The target was zebrafish (Danio rerio) 8-oxo-dGDP phosphatase NUDT18.

Target sequence: MDSQSSILEENLEKILRGEGLEFDSVAEQVDPVTLRKNVCYIVGAVIFNSKEEVLMVQEAKRECYGRWYLPAGRMEECESILEALQREVREEAGIDCQPITLLLVQEQGPRWVRFIFLAEETGGSLKTTAEADDESLQAHWWDRKSPLPLRAHDILSLIDAGLKYRRNPWFPVTQPVDFPCHVVCQRLFLTFISSRADADDRLWLLMSNNNTSHHPRLPIVVSFRTYISKAVSKLIEDCMPSSYISVHIRGILGVQHNGRIPGKTDGICFNTLVLLENTEEGAEIGSPPSLETDCYRWQEVTNQGLKAKIIERIKDGSVLPFQSL

Starting nanobody, numbered sequentially along the chain: QVQLQESGGGLVQAGGSLRLSCTTSGFTFSYYAFSWFRQAPGEEREFVGAISGSGGYTDYADSVKGRFTISRDNAKNTFYLQMNSLKTEDTAVYYCAKDIFGYSYGLTDAYFDYWGQGTQVTVSS

Here is the predicted structure of the unmutated complex.
């Protein structure tokens, strides 16, 4: 039995479950990102009580003084994403919480990323006006119907996402996992599926073609200067430039971050599910696009259990959505 | 080229039934989830229901649950909305939409990349 194939298959299953892998090295001379210098991470929480009222905080900042918003704030040095979430909810609302899952990743250019979580109350007590400070004036449970002067209406769709998740949970949950990363990047779970009449689907993954020192690995693209979708498109243009390819970024399978060493581990790795479709009329049916480089290769997934899991994820699975602002 | 086309709209009396179809082309139908939306005059577009790529998972807005059924036929690249026990409040233009992120239950236009042109459903009392 080939032990390298078993290691690859185990690693692929970890990614599908939302776990993580140690971060692979990227192309040389990519400078690490630094929190609060060239990247800004925001956490936000959707928390419901037993009446399905949502936790809201009244803003203390001059620009939006007295307006209401979700508990949200900037991540600080040496924090995990989950620690930042719990700290912000406690500081702004007085509530202790347990994160359940990411609901959405938002990005605005390469320097700003917001993580929206569904979380549950585990303790504490609502901040009152007597406890008002620079973080917030107070916190309340909002019935989502009564008039409330909102700081911005963007949170309404986030609250809806939380309600939808409660009714039909993603499975597995998607939470950040504790793995260091020095850049903002994506590990690509990049698929091609051949569907033919009267035959089982065939599935290929794009793999990095590095045989000198490492077992087979998924490709990594750096996202620091571009949105998630543009970074993926760049890789496709570089390795499949002659093909008529439709690129479908299906969502995020997982998020890796550590934050322990400022300026060295402030990066984020998104494990991203991608589906390619060949759109060329008359193209060879059943074969993945030709590669115009030897940096990558197509690897057919022949393990039937693993193939079924990946295809099910593409056809019927829920994945973490992302939104570019 | 990606296309979605609704059909089957029309005039029906309250309590009646109607079946909408959305025929698709330009992509591998079975890999994607789809949704129905509707928009009444002067109102915002609202979610009606969704179906996963295989058809194994469906979801519905509370206002239509139990009356409407979404199904799909992957051999015909078509999915359907069966509307039963129709009410005058169901009067709207009905749209089909292709989900970007698989089975997302999205309520916002940001989760869908391609839309049909819409078909009018009118329920008379």
């Amino acid at each position: 039995m080939d032990s390298q194939s078993s290691i690859l298959e185990e690693n692929l299953e970890k990614i599908l479950r939302g776990e993580g892998l140690e971060f692979d090295s990227v192309a040389e001379q990519v400078d690490p990102v630094t929190l609060r210098k060239n990247v800004c991470y925001i956490v936000g929480a959707v928390i419901f009580n037993s009446k399905e009222e949502v936790l809201m905080v009244q803003e203390a900042k001059r620009e939006c003084y007295g307006r209401w918003y979700l508990p949200a704030g900037r991540m600080e040095e040496c924090e995990s994403i989950l620690e930042a979430l719990q700290r912000e909810v406690r500081e702004e609302a007085g509530i202790d919480c347990q994160p359940i899952t990411l609901l959405l990743v938002q990005e605005q250019g390469p320097r700003w990323v917001r993580f929206i979580f569904l979380a549950e109350e585990t303790g504490g007590s609502l901040k009152t006006t007597a406890e008002a400070d620079d973080e917030s004036l107070q916190a309340h449970w909002w019935d989502r119907k009564s008039p409330l002067p909102l700081r911005a209406h963007d949170i309404l769709s986030l609250i809806d996402a939380g309600l939808k998740y409660r009714r039909n949970p993603w499975f597995p949950v998607t939470q950040p996992v504790d793995f260091p990363c020095h850049v903002v990047c994506q590990r690509l779970f990049l698929t091609f599926i051949s569907s033919r009449a009267d035959a089982d689907d065939r599935l290929w993954l794009l793999m990095s073609n590095n045989n000198t020192s490492h077992h087979p690995r998924l490709p990594i693209v750096v996202s620091f200067r571009t949105y998630i979708s543009k970074a993926v498109s760049k890789l496709i243009e570089d390795c499949m430039p002659s093909s008529y390819i439709s690129v479908h970024i299906r969502g995020i399978l997982g998020v890796q971050h550590n934050g322990r060493i400022p300026g060295k581990t402030d990066g984020i790795c998104f494990n991203t599910l991608v589906l390619l479709e060949n759109t060329e009329e008359g193209a060879e049916i059943g074969s993945p696009p030709s590669l115009e480089t030897d940096c990558y290769r197509w690897q057919e997934v022949t393990n039937q259990g693993l193939k079924a899991k990946i295809i099910e994820r593409i056809k019927d699975g829920s994945v973490l959505p992302f939104q570019s602002l | 080229q990606v296309q979605l086309q609704e059909s089957g709209g029309g005039l029906v009396q309250a309590g009646g039934s109607l079946r909408l179809s959305c025929t698709t082309s330009g992509f591998t139908f079975s890999y994607y989830a789809f949704s129905w939306f509707r928009q009444a005059p002067g109102e915002e577009r609202e979610f009606v229901g969704a179906i996963s790529g295989s058809g194994g998972y469906t979801d519905y807005a509370d206002s239509v649950k139990g009356r409407f059924t979404i199904s799909r036929d992957n051999a015909k690249n078509t999915f359907y909305l069966q509307m039963n026990s129709l009410k005058t409040e169901d009067t709207a233009v009905y749209y089909c939409a292709k989900d970007i992120f698989g089975y997302s239950y999205g309520l916002t236009d940001a989760y869908f990349d391609y839309w049909g042109q819409g078909t009018q459903v009118t329920v008379s009392s």

All structures and effects described here were computed rather than measured, and real binding may differ.

The first variant combined G56R and A110S, and predicted binding moved upward. In CDR2, G56 had made no lasting contact, whereas arginine lay against target E312 and formed a salt bridge, pairing its long, positive side chain with an acidic one. In CDR3, A110 had only grazed target Q323, and the serine hydroxyl now hydrogen-bonded to it. Either new interaction could have contributed, since they arrived together. This variant became the baseline.

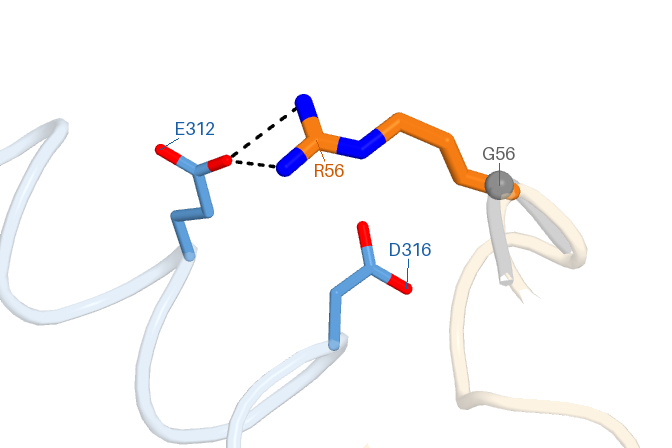
G56R beside target E312 and D316, with the old side chain in gray, the new one in orange and target residues in blue. Here and below, any dashes link polar atoms that lie close in one sampled model; the text follows the consensus of the predictions, so the two can differ.

With R56G and D59E, both in CDR2, predicted binding was probably poorer. Returning to glycine removed the salt bridge to target E312. Binder D59 had had no steady partner, and the longer glutamate only brushed target N168, apparently offering little in exchange. The baseline was kept.

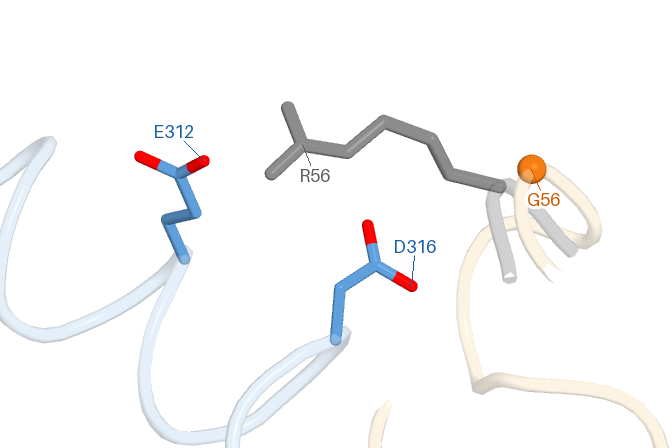
R56G with target E312 and D316.

The expected consequence of pairing R56G with D99E was weakened binding, again with some doubt. CDR3 position 99 made no stable target contact with either acid, while the bridge to target E312 disappeared once more. The reversion shared by these two variants was the simplest explanation, and the baseline retained R56.

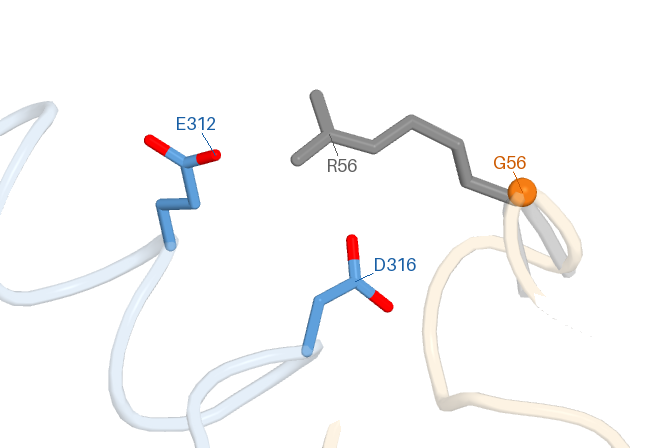
The R56G site, shown with target E312 and D316.

The variant carrying R56G and Y105F gave a predicted affinity loss. In CDR3, Y105 had rested against target K164 and W170 and hydrogen-bonded to target N168, including its backbone. Phenylalanine, which lacks the hydroxyl, kept only the K164 contact. The hydroxyl may therefore have been useful, but the bridge to target E312 was lost too, so the costs could not be separated. Neither mutation was kept.

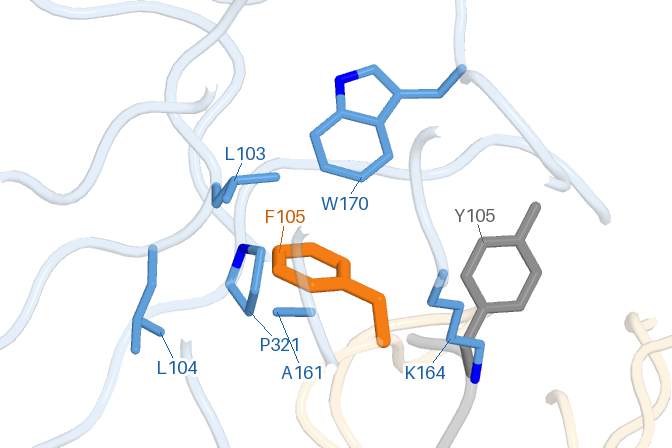
Y105F, with the old binder laid onto the new pose, among target residues including K164, W170 and P321.

Binding was next evaluated for T28K with F34M, a CDR1 pair that was predicted to help. The contacts did not readily explain why. Binder T28 had hydrogen-bonded to target E277 through both backbone and side chain, whereas lysine only skimmed target I193, S195 and E277. Position 34 had no regular target contact before or after. Nearby, binder Y31 gained contact with target I311, so a subtle adjustment of the loop was possible. Both mutations entered the baseline.

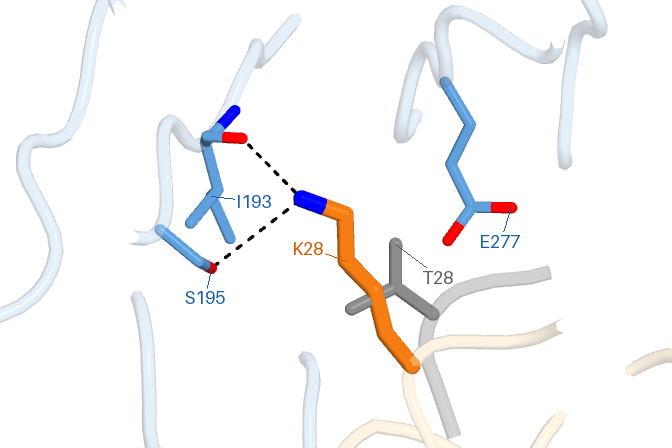
T28K near target I193, S195 and E277.

Together, K28T and R56G made modelled binding far weaker. Threonine recovered its hydrogen bonds to target E277, but glycine gave up the bridge to target E312 and merely grazed target D316. The binder also shifted, losing the contacts of its Y31 with target I311, its Y57 with target W170 and its D59 with target K164. Restored hydrogen bonds were thus a poor guide to the interface as a whole. The baseline stood.

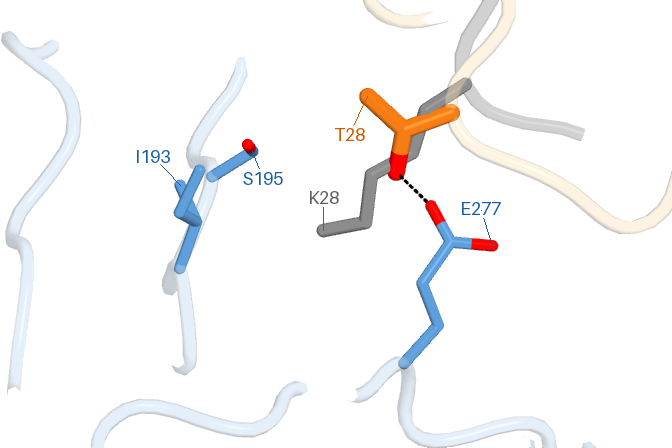
K28T near target I193, S195 and E277.

For Y57R alone, predicted binding moved in neither direction. This CDR2 tyrosine had lain against target W170 and D316. Arginine instead contacted target N168 and D316 and hydrogen-bonded to the target backbone at N168, P169 and D316. Elsewhere, binder Y32 lost its hydrogen bond to target E277. Exchanging aromatic packing for polar contacts appeared to be an even trade, and the baseline was unchanged.

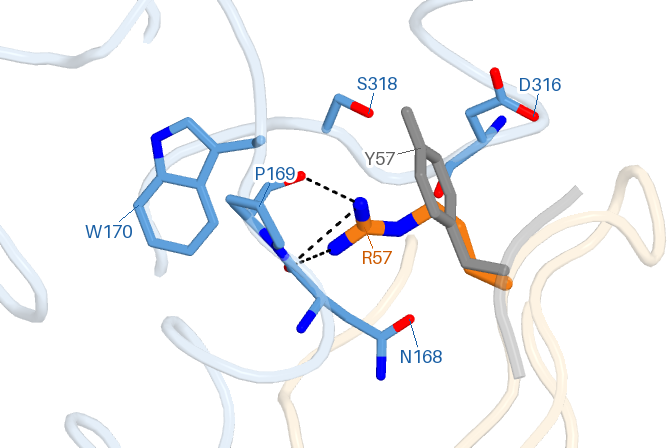
Y57R with target N168, P169, W170, D316 and S318.

When Y57R was combined with K65E and K98R, binding was expected to be comparable to the baseline. Binder R57 kept the tyrosine's contact with target W170, lost that with target D316 and hydrogen-bonded to the backbone of target P169. In CDR3, K98 had lacked a steady partner, but arginine formed a salt bridge with target E277. In the framework, K65E removed a positive charge near target R167 without creating a contact. The pose shifted, and these seemingly favorable changes brought no net benefit, so the variant was set aside.

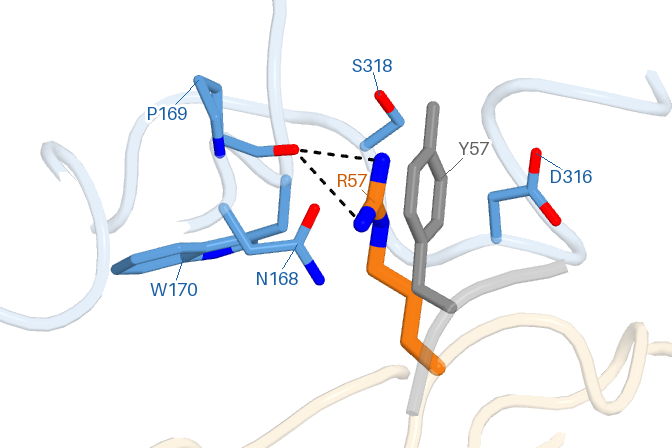
The Y57R site among target residues including P169, W170 and D316.

The computed consequence of Y57R with K98R was strengthened binding. Binder R57 lay against target W170 and hydrogen-bonded to the target backbone at P169 and W170. Binder R98 again bridged to target E277, plausibly because arginine's broad charged group reached where lysine had not. Binder Y31 also gained contact with target D201, and binder I100 with target H248 and R250.

Since Y57R alone had been neutral, the comparison pointed to K98R as the helpful addition, at least alongside R57. It also suggested that K65E had cancelled the gain in the preceding variant, for reasons its local contacts did not reveal. Y57R and K98R were carried into the baseline.

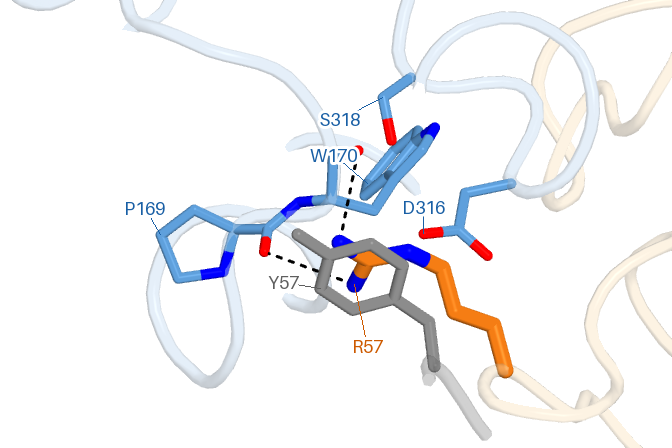
Y57R beside target P169, W170, D316 and S318.

The G53E and L107A variant showed a loss of predicted affinity. In CDR2, G53 had made a backbone-to-backbone hydrogen bond with target K315. Glutamate gained a salt bridge to target R250 and hydrogen bonds to target D316 and G317, but brought its negative charge close to that of D316. The backbone bonds from binder positions 53 and 54 to target K315 were lost. In CDR3, shortening L107 to alanine removed its hydrophobic contact with target P321. Either the disturbed backbone fit or the lost packing could have outweighed the new bonds, and both mutations were dropped.

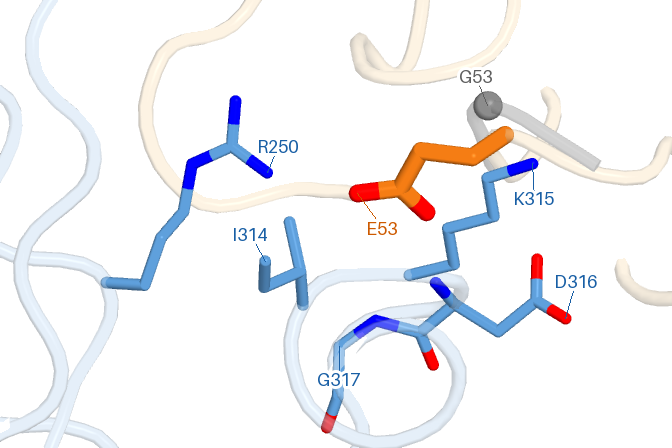
G53E with target R250, I314, K315, D316 and G317.

Evaluated together, A33S and G106P neither helped nor hurt predicted binding. CDR1 position 33 made no persistent target contact as alanine or serine. In CDR3, G106 had only brushed target S157, and proline had no steady partner. Little was at stake in these contacts, which fitted the outcome. The baseline remained.

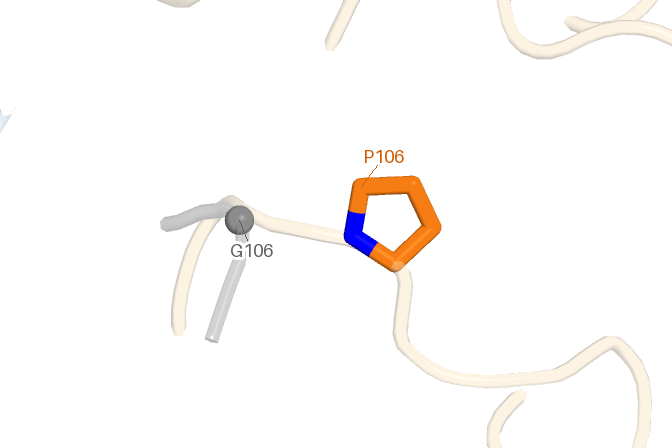
G106P, with the old binder laid onto the new pose and no target residue close enough to draw.

R56N with R98Q made predicted binding much weaker. In this baseline, R56 bridged to both target E312 and D316, while R98 bridged to target E277. Asparagine retained only a glancing contact with D316, and glutamine found no stable partner. Binder Y32 also lost its hold on target H248, and a new bridge from binder K28 to target E277 did not rescue the design. Neutral amides apparently could not replace the charged pair, although the share of each was unresolved. Both arginines stayed.

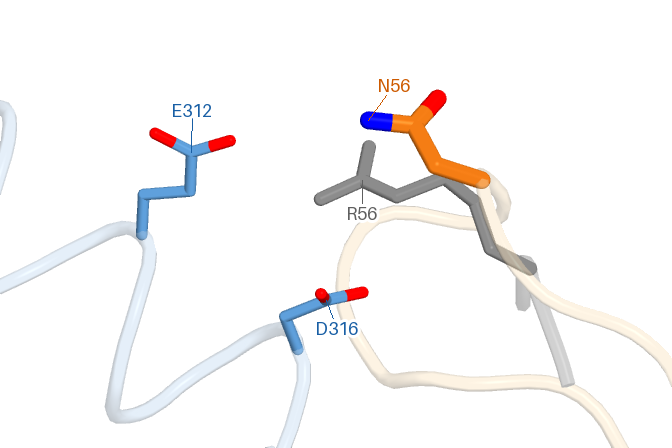
R56N beside target E312 and D316.

With G106P and S110E in CDR3, modelled binding showed no clear movement. Proline gave up glycine's light touch on target S157 and this time settled against target L104. Binder S110 no longer had a steady contact in the baseline, and glutamate made none either. Elsewhere, binder R57 gained a bridge to target D316 while binder D59 lost its bridge to target K164, so gains and losses may have balanced. The variant was not adopted.

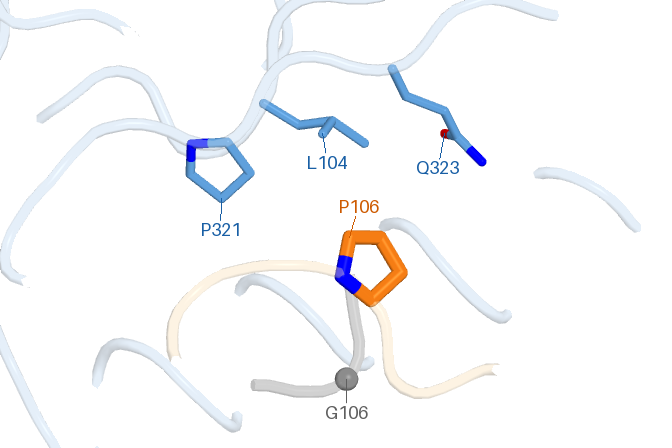
G106P with target L104, P321 and Q323.

When D59Y, D109E and S110E were made together, binding was predicted to be comparable. In CDR2, tyrosine gave up the aspartate's salt bridge to target K164 but still lay against that lysine, perhaps compensating with its ring along the hydrocarbon part of the side chain. CDR3 positions 109 and 110 had no lasting target contact before or after. The baseline was retained.

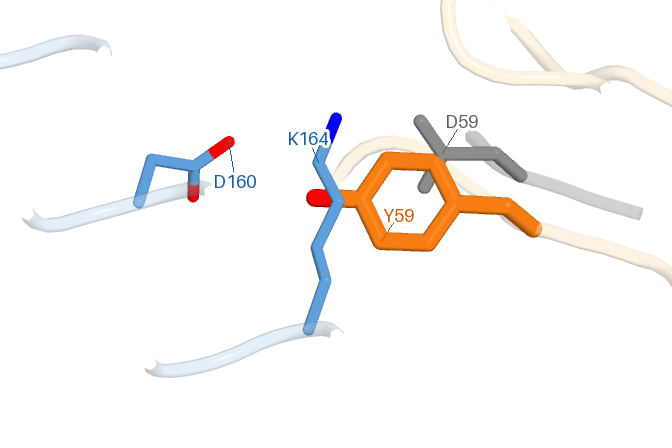
D59Y beside target D160 and K164.

The best design overall was therefore the baseline established by Y57R with K98R. It carried T28K, F34M, G56R, Y57R, K98R and A110S, had a confidently modelled interface, and was predicted to bind far better than the starting nanobody.

Final sequence: QVQLQESGGGLVQAGGSLRLSCTTSGFKFSYYAMSWFRQAPGEEREFVGAISGSGRRTDYADSVKGRFTISRDNAKNTFYLQMNSLKTEDTAVYYCARDIFGYSYGLTDSYFDYWGQGTQVTVSS

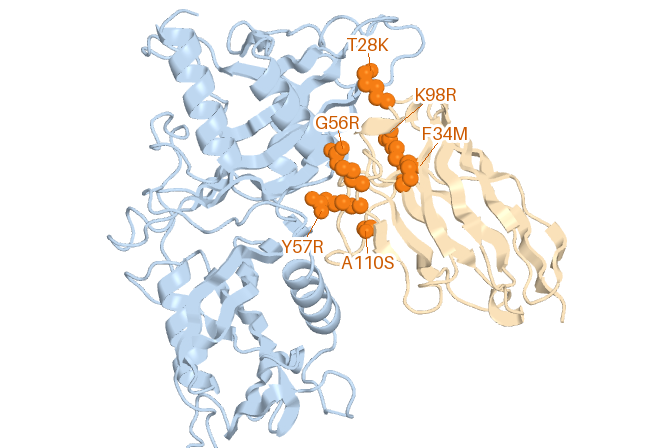
The whole final complex, with the target in pale blue, the binder in pale orange and side chains that differ from the start as orange spheres.

Taken together, the predictions favored long, positive side chains facing the target's acids: binder R56 toward E312 and D316, and binder R98 toward E277. Aromatic residues supplied much of the remaining interface. Binder Y31 sat among target I193, I311 and I314, binder Y32 hydrogen-bonded to target H248 and E277, and binder Y103 and Y105 lay against target W170, though none was tested alone. The favored design also kept a small G53, with its backbone and that of S54 bonded to target K315, and a hydrophobic L107 against target P321. Binder K28 and M34 were favored as a pair, without a clear structural reason.

The predictions tolerated tyrosine or arginine at binder position 57 and, in the combinations tried, tyrosine at 59 and changes at 33, 106, 109 and 110. They argued against combinations that removed the positive charge at 56 or 98, stripped the hydroxyl from Y105, or placed an acid at 53 while shortening L107, and against adding K65E to the framework.